# Nanobody variants against a YozE SAM-like domain-containing protein

The target is a YozE SAM-like domain-containing protein from Burkholderiaceae.

Target sequence: MKILLDLGDLDTIADDDEVLSIIRNVVSNSHELESGELLYIASVTAEVVESTSSTKPARSFLTWIKQQAKRDDPVGDLARDVRRDGNAPSGRVSKTGWLGYLRASNASSGAVAAFREAWDEFAAQLE

Starting nanobody, numbered sequentially rather than by an antibody scheme: QVQLVESGGGLVQAGGSLRLSCAASGRISSDYIMGWYRQAPGKQRELVAAITGKGYADYGDFVKGRFTISRGNAKNTVYLQMNSLSVEDTAVYYCAAWRRFGSGGGNPIVYYYDYWGQGTQVTVSS

Nothing here is measured; every structure and outcome is a computed prediction.

## Trial 1: R99→T and P108→S

The starting nanobody is the first reference. In its CDR3, R99 forms a salt bridge and a hydrogen bond with target D72, and P108 rests against target D81 and D85. With both replaced, predicted binding deteriorates versus the reference.

The variant cannot be placed reliably on the target. Losing the salt bridge may matter, but the two replacements cannot be judged separately. Neither is kept.

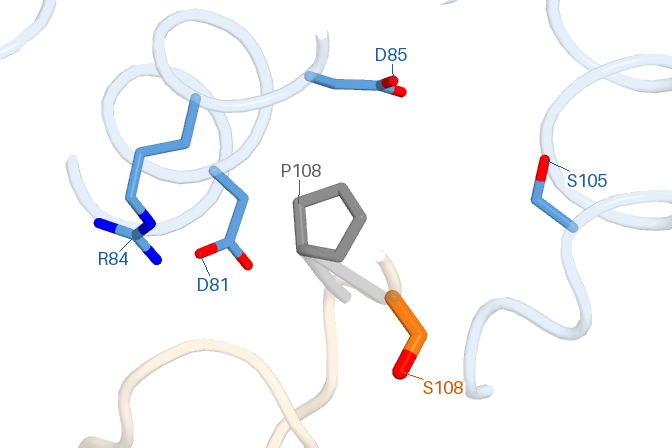
P108→S laid onto the reference pose, with the old side chain gray, the new one orange, and target D81, R84, D85 and S105 blue. Throughout, dashed lines are the polar contacts of just the one model drawn; the text counts only contacts that most of the models share.

## Trial 2: Y111→D

Y111 in CDR3 lies against target S108 and hydrogen-bonds to its backbone. For the Y111→D variant, the computed affinity improves.

Aspartate hydrogen-bonds to target S108 and the backbone of G110. Elsewhere, binder R100 trades its packing against target D77 for a salt bridge with D72, and binder F101 gains contact with target P74 and A114. A small carboxylate probably suits this spot, where a target helix begins and backbone NH groups tend to be exposed. This variant becomes the reference.

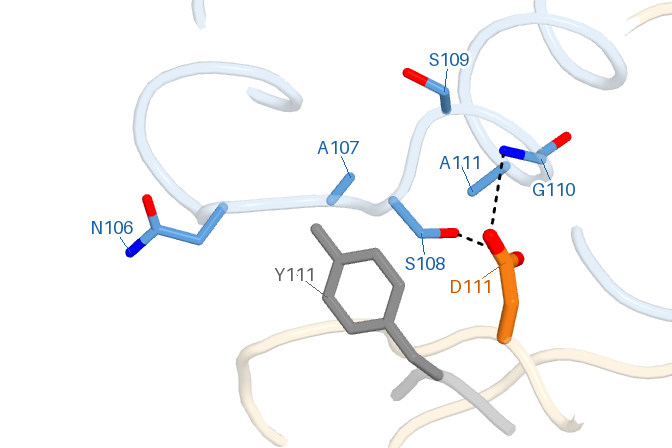
Y111→D beside target N106 through A111.

## Trial 3: A57→M

A57 in CDR2 hydrogen-bonds to target R116 through its own backbone. The A57→M variant is predicted to perform worse than the reference.

Methionine keeps that bond but adds no contact, and binder A50 loses touch with target S109. The extra bulk may disturb how CDR2 sits. Alanine stays.

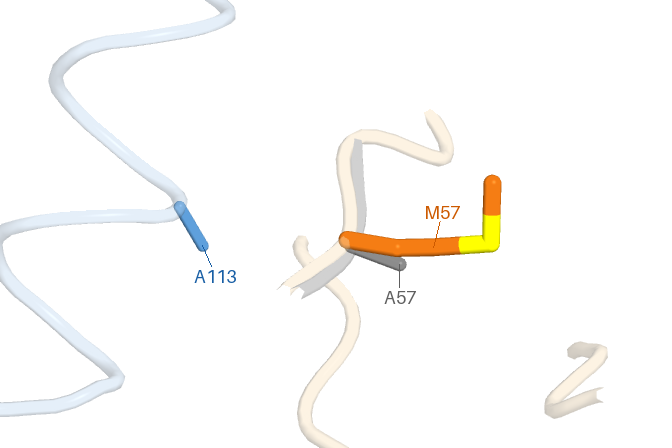
A57→M near target A113.

## Trial 4: D58→E and D111→R

D58 in CDR2 forms salt bridges with target R103 and R116, hydrogen-bonds to S109, and touches S109, V112 and A113. Binder D111 bonds to target S108 and G110. With both replaced, the modelled interface is far worse than that of the reference.

No dependable pose emerges. Glutamate may be too long for its site, and arginine reverses the charge at 111, so either could be responsible. Both are dropped.

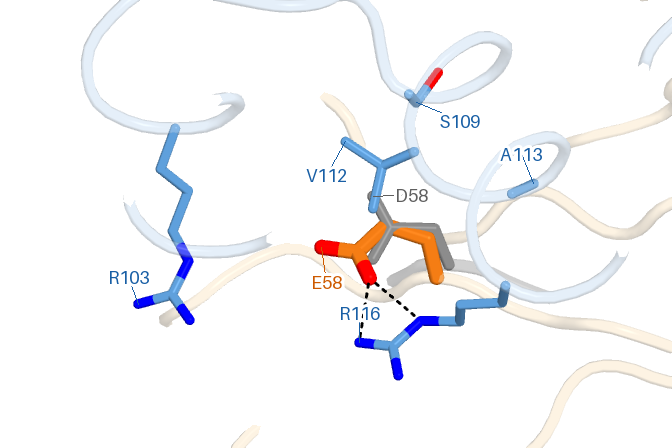
D58→E with target R103, S109, V112, A113 and R116.

## Trial 5: Y56→A and G105→Q

Y56 in CDR2 lies across target R116, E117 and D120, hydrogen-bonding to the last, while G105 in CDR3 only grazes target R84. The double mutant is expected to bind less avidly than the reference.

Alanine still reaches target R116 and E117 but not D120, and glutamine settles against R84. Binder T52 and W98 gain contacts, while A50, D58 and P108 lose some. Removing the tyrosine is a plausible cost, though it is not tested alone. The reference stands.

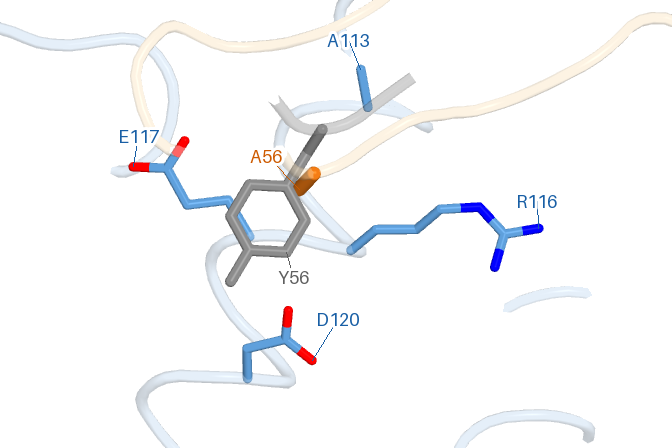
Y56→A with target A113, R116, E117 and D120.

## Trial 6: K54→D

K54 in CDR2 pairs with target E117 and E121, although it also lies near the positive target R71. With aspartate here, predicted binding deteriorates sharply versus the reference.

The resulting pose is too uncertain to read. The likely cause is that a carboxylate facing two glutamates turns attraction into repulsion. Lysine is retained.

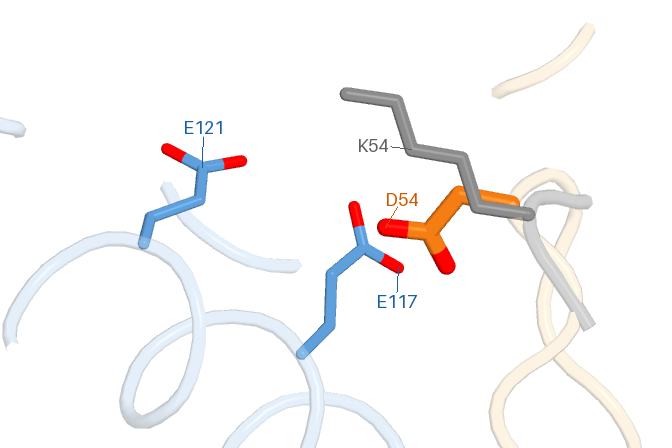
K54→D laid onto the reference pose, with target E117 and E121.

## Trial 7: S103→R

S103 in CDR3 hydrogen-bonds to target D81 through both backbone and side chain. For the S103→R variant, the computed affinity improves greatly.

Only the backbone bond remains in this model, so the contacts do not explain the gain. A long, positive side chain may be favored near the acidic target D81 and D85. This variant becomes the reference.

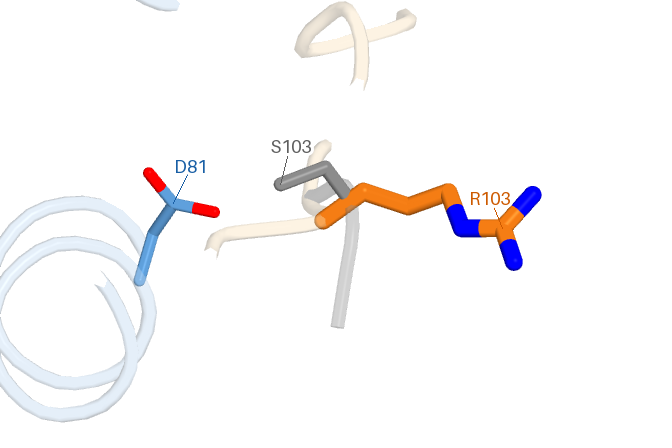
S103→R beside target D81.

## Trial 8: G106→S

G106 in CDR3 has no lasting contact with the target. The G106→S variant is predicted to perform on par with the reference.

Serine does not engage the target either, which probably explains the tolerance. Glycine stays.

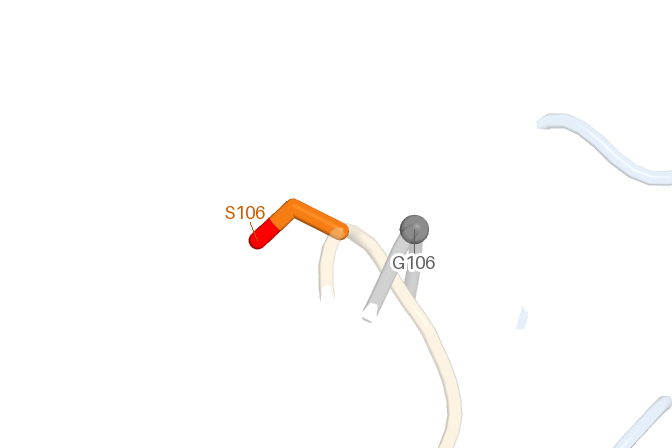
G106→S, with no target residue near enough to draw.

## Trial 9: R103→K

Binder R103 holds target D81 through a backbone hydrogen bond. With lysine, the modelled interface is about as good as that of the reference.

Lysine keeps the bond, leans on target D81 and forms a salt bridge with D85. The tie suggests that length and positive charge matter more than arginine's particular shape. The reference keeps arginine.

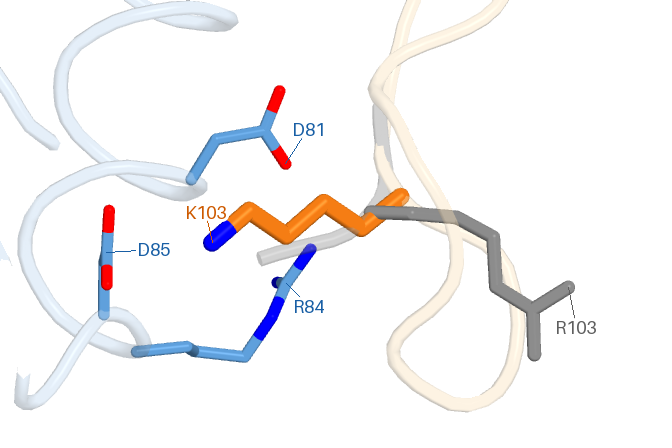
Binder R103→K with target D81, R84 and D85.

## Trial 10: D31→S and P108→E

D31 in CDR1 touches target D73 and sits near the like-charged D72. P108 in CDR3 now rests on target N106. The double mutant is expected to bind more avidly than the reference.

Serine still touches target D73, and glutamate still meets N106. Relief of repulsion from target D72 is a reasonable explanation, but neither replacement is isolated. Both pass into the new reference.

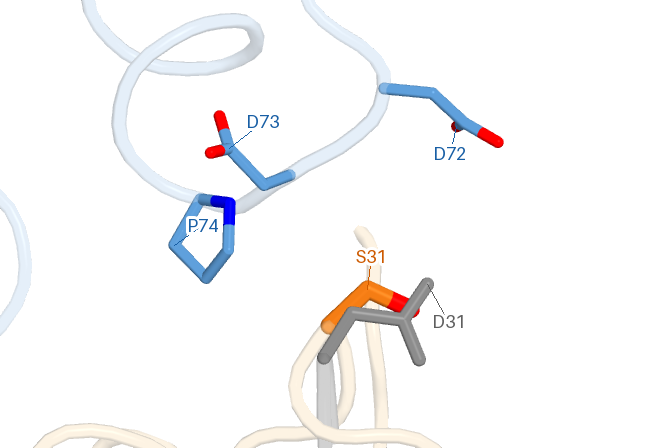
D31→S with target D72, D73 and P74.

## Trial 11: F101→Y

F101 in CDR3 nestles among target P74, D77, L78, G110, A111 and A114, and its backbone bonds to D77. With tyrosine, predicted binding deteriorates steeply versus the reference.

The ring keeps these contacts and adds hydrogen bonds to the backbone of target P74 and L78. Binder D58 gains contact with target A113, while binder S31 leaves target D73. Burying a hydroxyl in this largely nonpolar pocket probably costs more than the new bonds return. Phenylalanine stays.

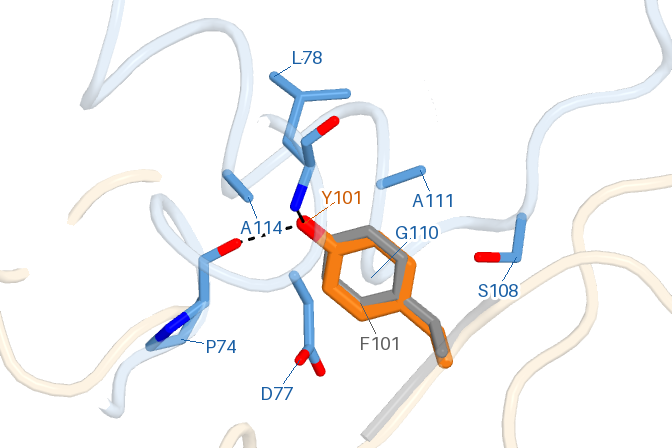
Binder F101→Y among target P74, D77, L78, S108, G110, A111 and A114.

## Trial 12: D58→F

Binder D58 bridges target R103 and R116, bonds to S109, and touches S109 and V112. For the D58→F variant, the computed affinity declines greatly.

The model finds no convincing placement. A bulky, neutral ring can form neither salt bridge and may crowd the site. The reference is unchanged.

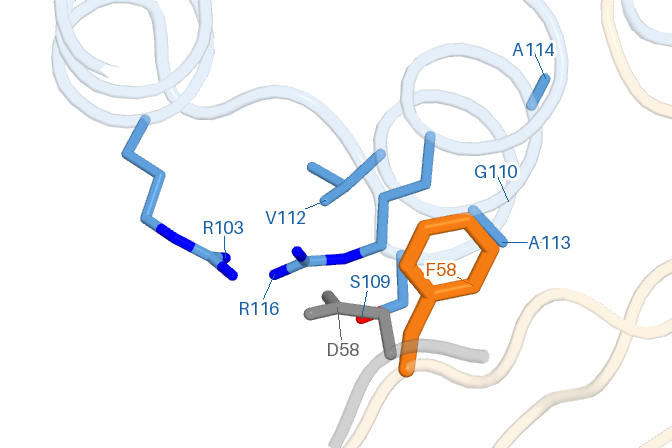
D58→F laid onto the reference pose, with target R103, S109, V112, R116 and their neighbors.

## Trial 13: A57→R

Binder A57 contributes only its backbone bond to target R116. The A57→R variant is predicted to perform far worse than the reference.

That bond survives. Binder Y37 and D111 gain hydrogen bonds to target S109, and binder K54 gains a salt bridge with target E117, but binder D58 loses its bridge to target R116. As with methionine, a long side chain seems to unsettle neighboring CDR2 contacts. Alanine is retained.

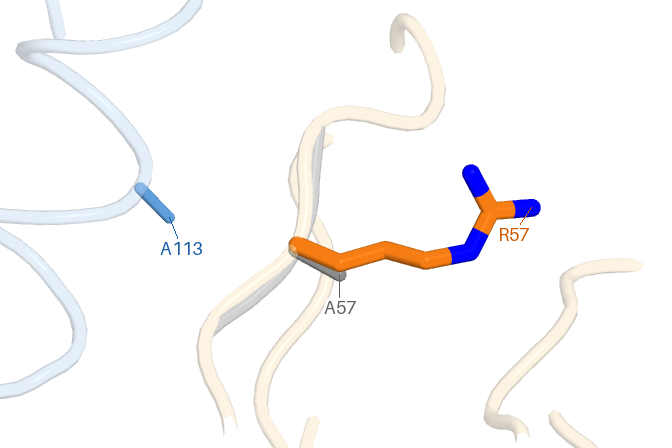
A57→R near target A113.

## Trial 14: D58→Y

Tyrosine replaces the binder aspartate that links target R103, R116 and S109. The modelled interface is far worse than that of the reference.

There is no trustworthy pose to inspect. Given the phenylalanine result, adding a hydroxyl to the ring apparently cannot make up for the missing carboxylate. Aspartate stays.

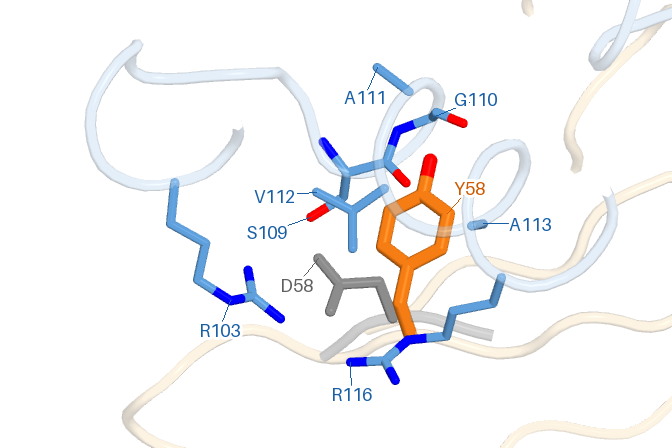
D58→Y laid onto the reference pose, with target R103, S109 through A113, and R116.

## Trial 15: S29→D and D58→N

S29 in CDR1 makes no persistent target contact, whereas binder D58 pairs with target R103 and R116. The double mutant is expected to bind much less avidly than the reference.

Binder D29 remains uninvolved. Asparagine hydrogen-bonds to target S109 and R116 but forms no salt bridge. Among other shifts, binder A57 loses its bond to target R116, and binder R100 its bridge to target D72. Since asparagine is close to aspartate in size, lost charge is the likelier cause, though S29→D may contribute. Neither is kept.

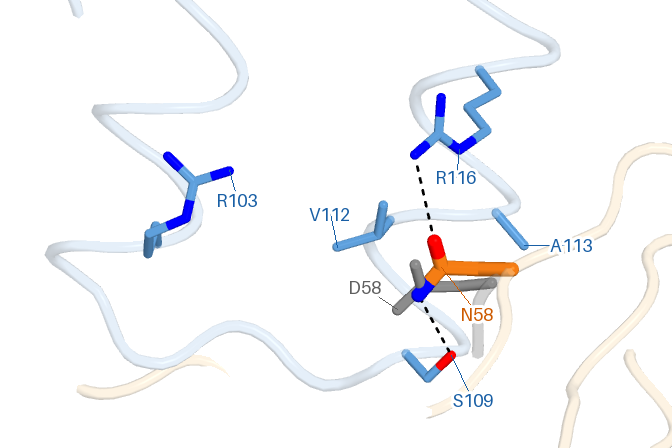
D58→N with target R103, S109, V112, A113 and R116.

## Trial 16: D111→Y

Binder D111 touches target S108 and hydrogen-bonds to it and to the G110 backbone. With tyrosine back in place, predicted binding deteriorates sharply versus the reference.

Tyrosine holds target S108 but not G110. Binder F101 also loses contact with target P74 and G110 and its backbone bond to D77. This mirrors trial 2 and suggests that aspartate helps seat the phenylalanine. Aspartate is retained.

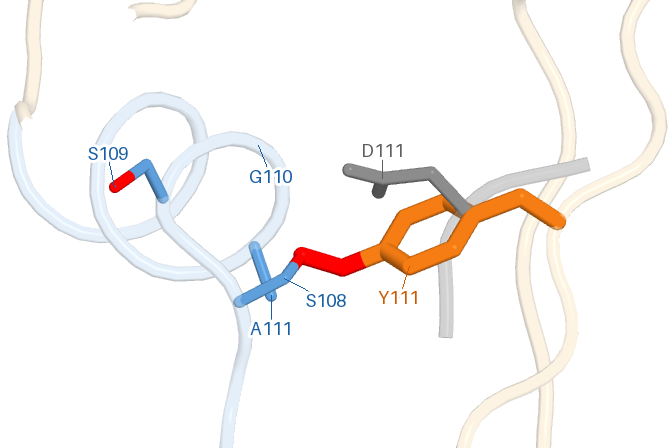
D111→Y with target S108, S109, G110 and A111.

## The design with D31→S, S103→R, P108→E and Y111→D

The best design overall is the reference from trial 10. It is predicted to bind far better than the starting nanobody, and its interface is modelled with confidence.

Final sequence: QVQLVESGGGLVQAGGSLRLSCAASGRISSSYIMGWYRQAPGKQRELVAAITGKGYADYGDFVKGRFTISRGNAKNTVYLQMNSLSVEDTAVYYCAAWRRFGRGGGNEIVDYYDYWGQGTQVTVSS

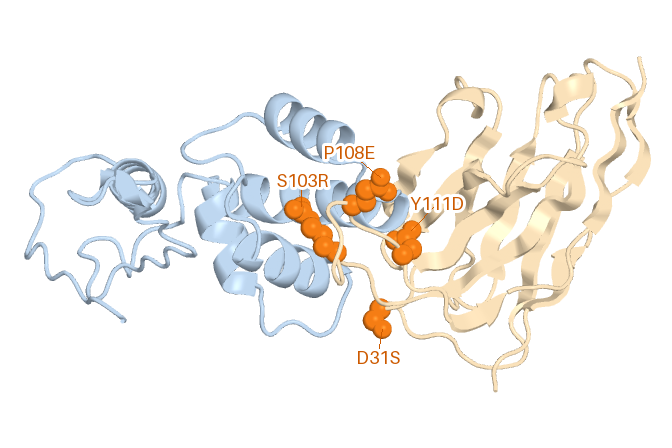
The final complex, with the target pale blue, the binder pale orange, and the side chains that differ from the start as orange spheres.

## What the predictions favor

In CDR2, the predictions favor charges that complement the target: a short carboxylate at binder 58 for target R103 and R116, and lysine at binder 54 near target E117 and E121. Binder 57 does best kept small. Tyrosine at binder 56, reaching target D120, appears useful, though the evidence comes from a paired replacement.

In CDR3, they favor phenylalanine at 101 for the pocket lined by target P74, L78 and A114, and aspartate at 111 for target S108 and G110. Binder 103 suits arginine or lysine, and in the final model its arginine bridges target D81 and D85. Binder R99 and R100 supply further positive charge at target D72. Serine at binder 31 and glutamate at 108 are supported only as a pair.

The predictions argue against an acid at binder 54, long side chains at 57, aromatic rings or probably any loss of charge at 58, and tyrosine at either 101 or 111.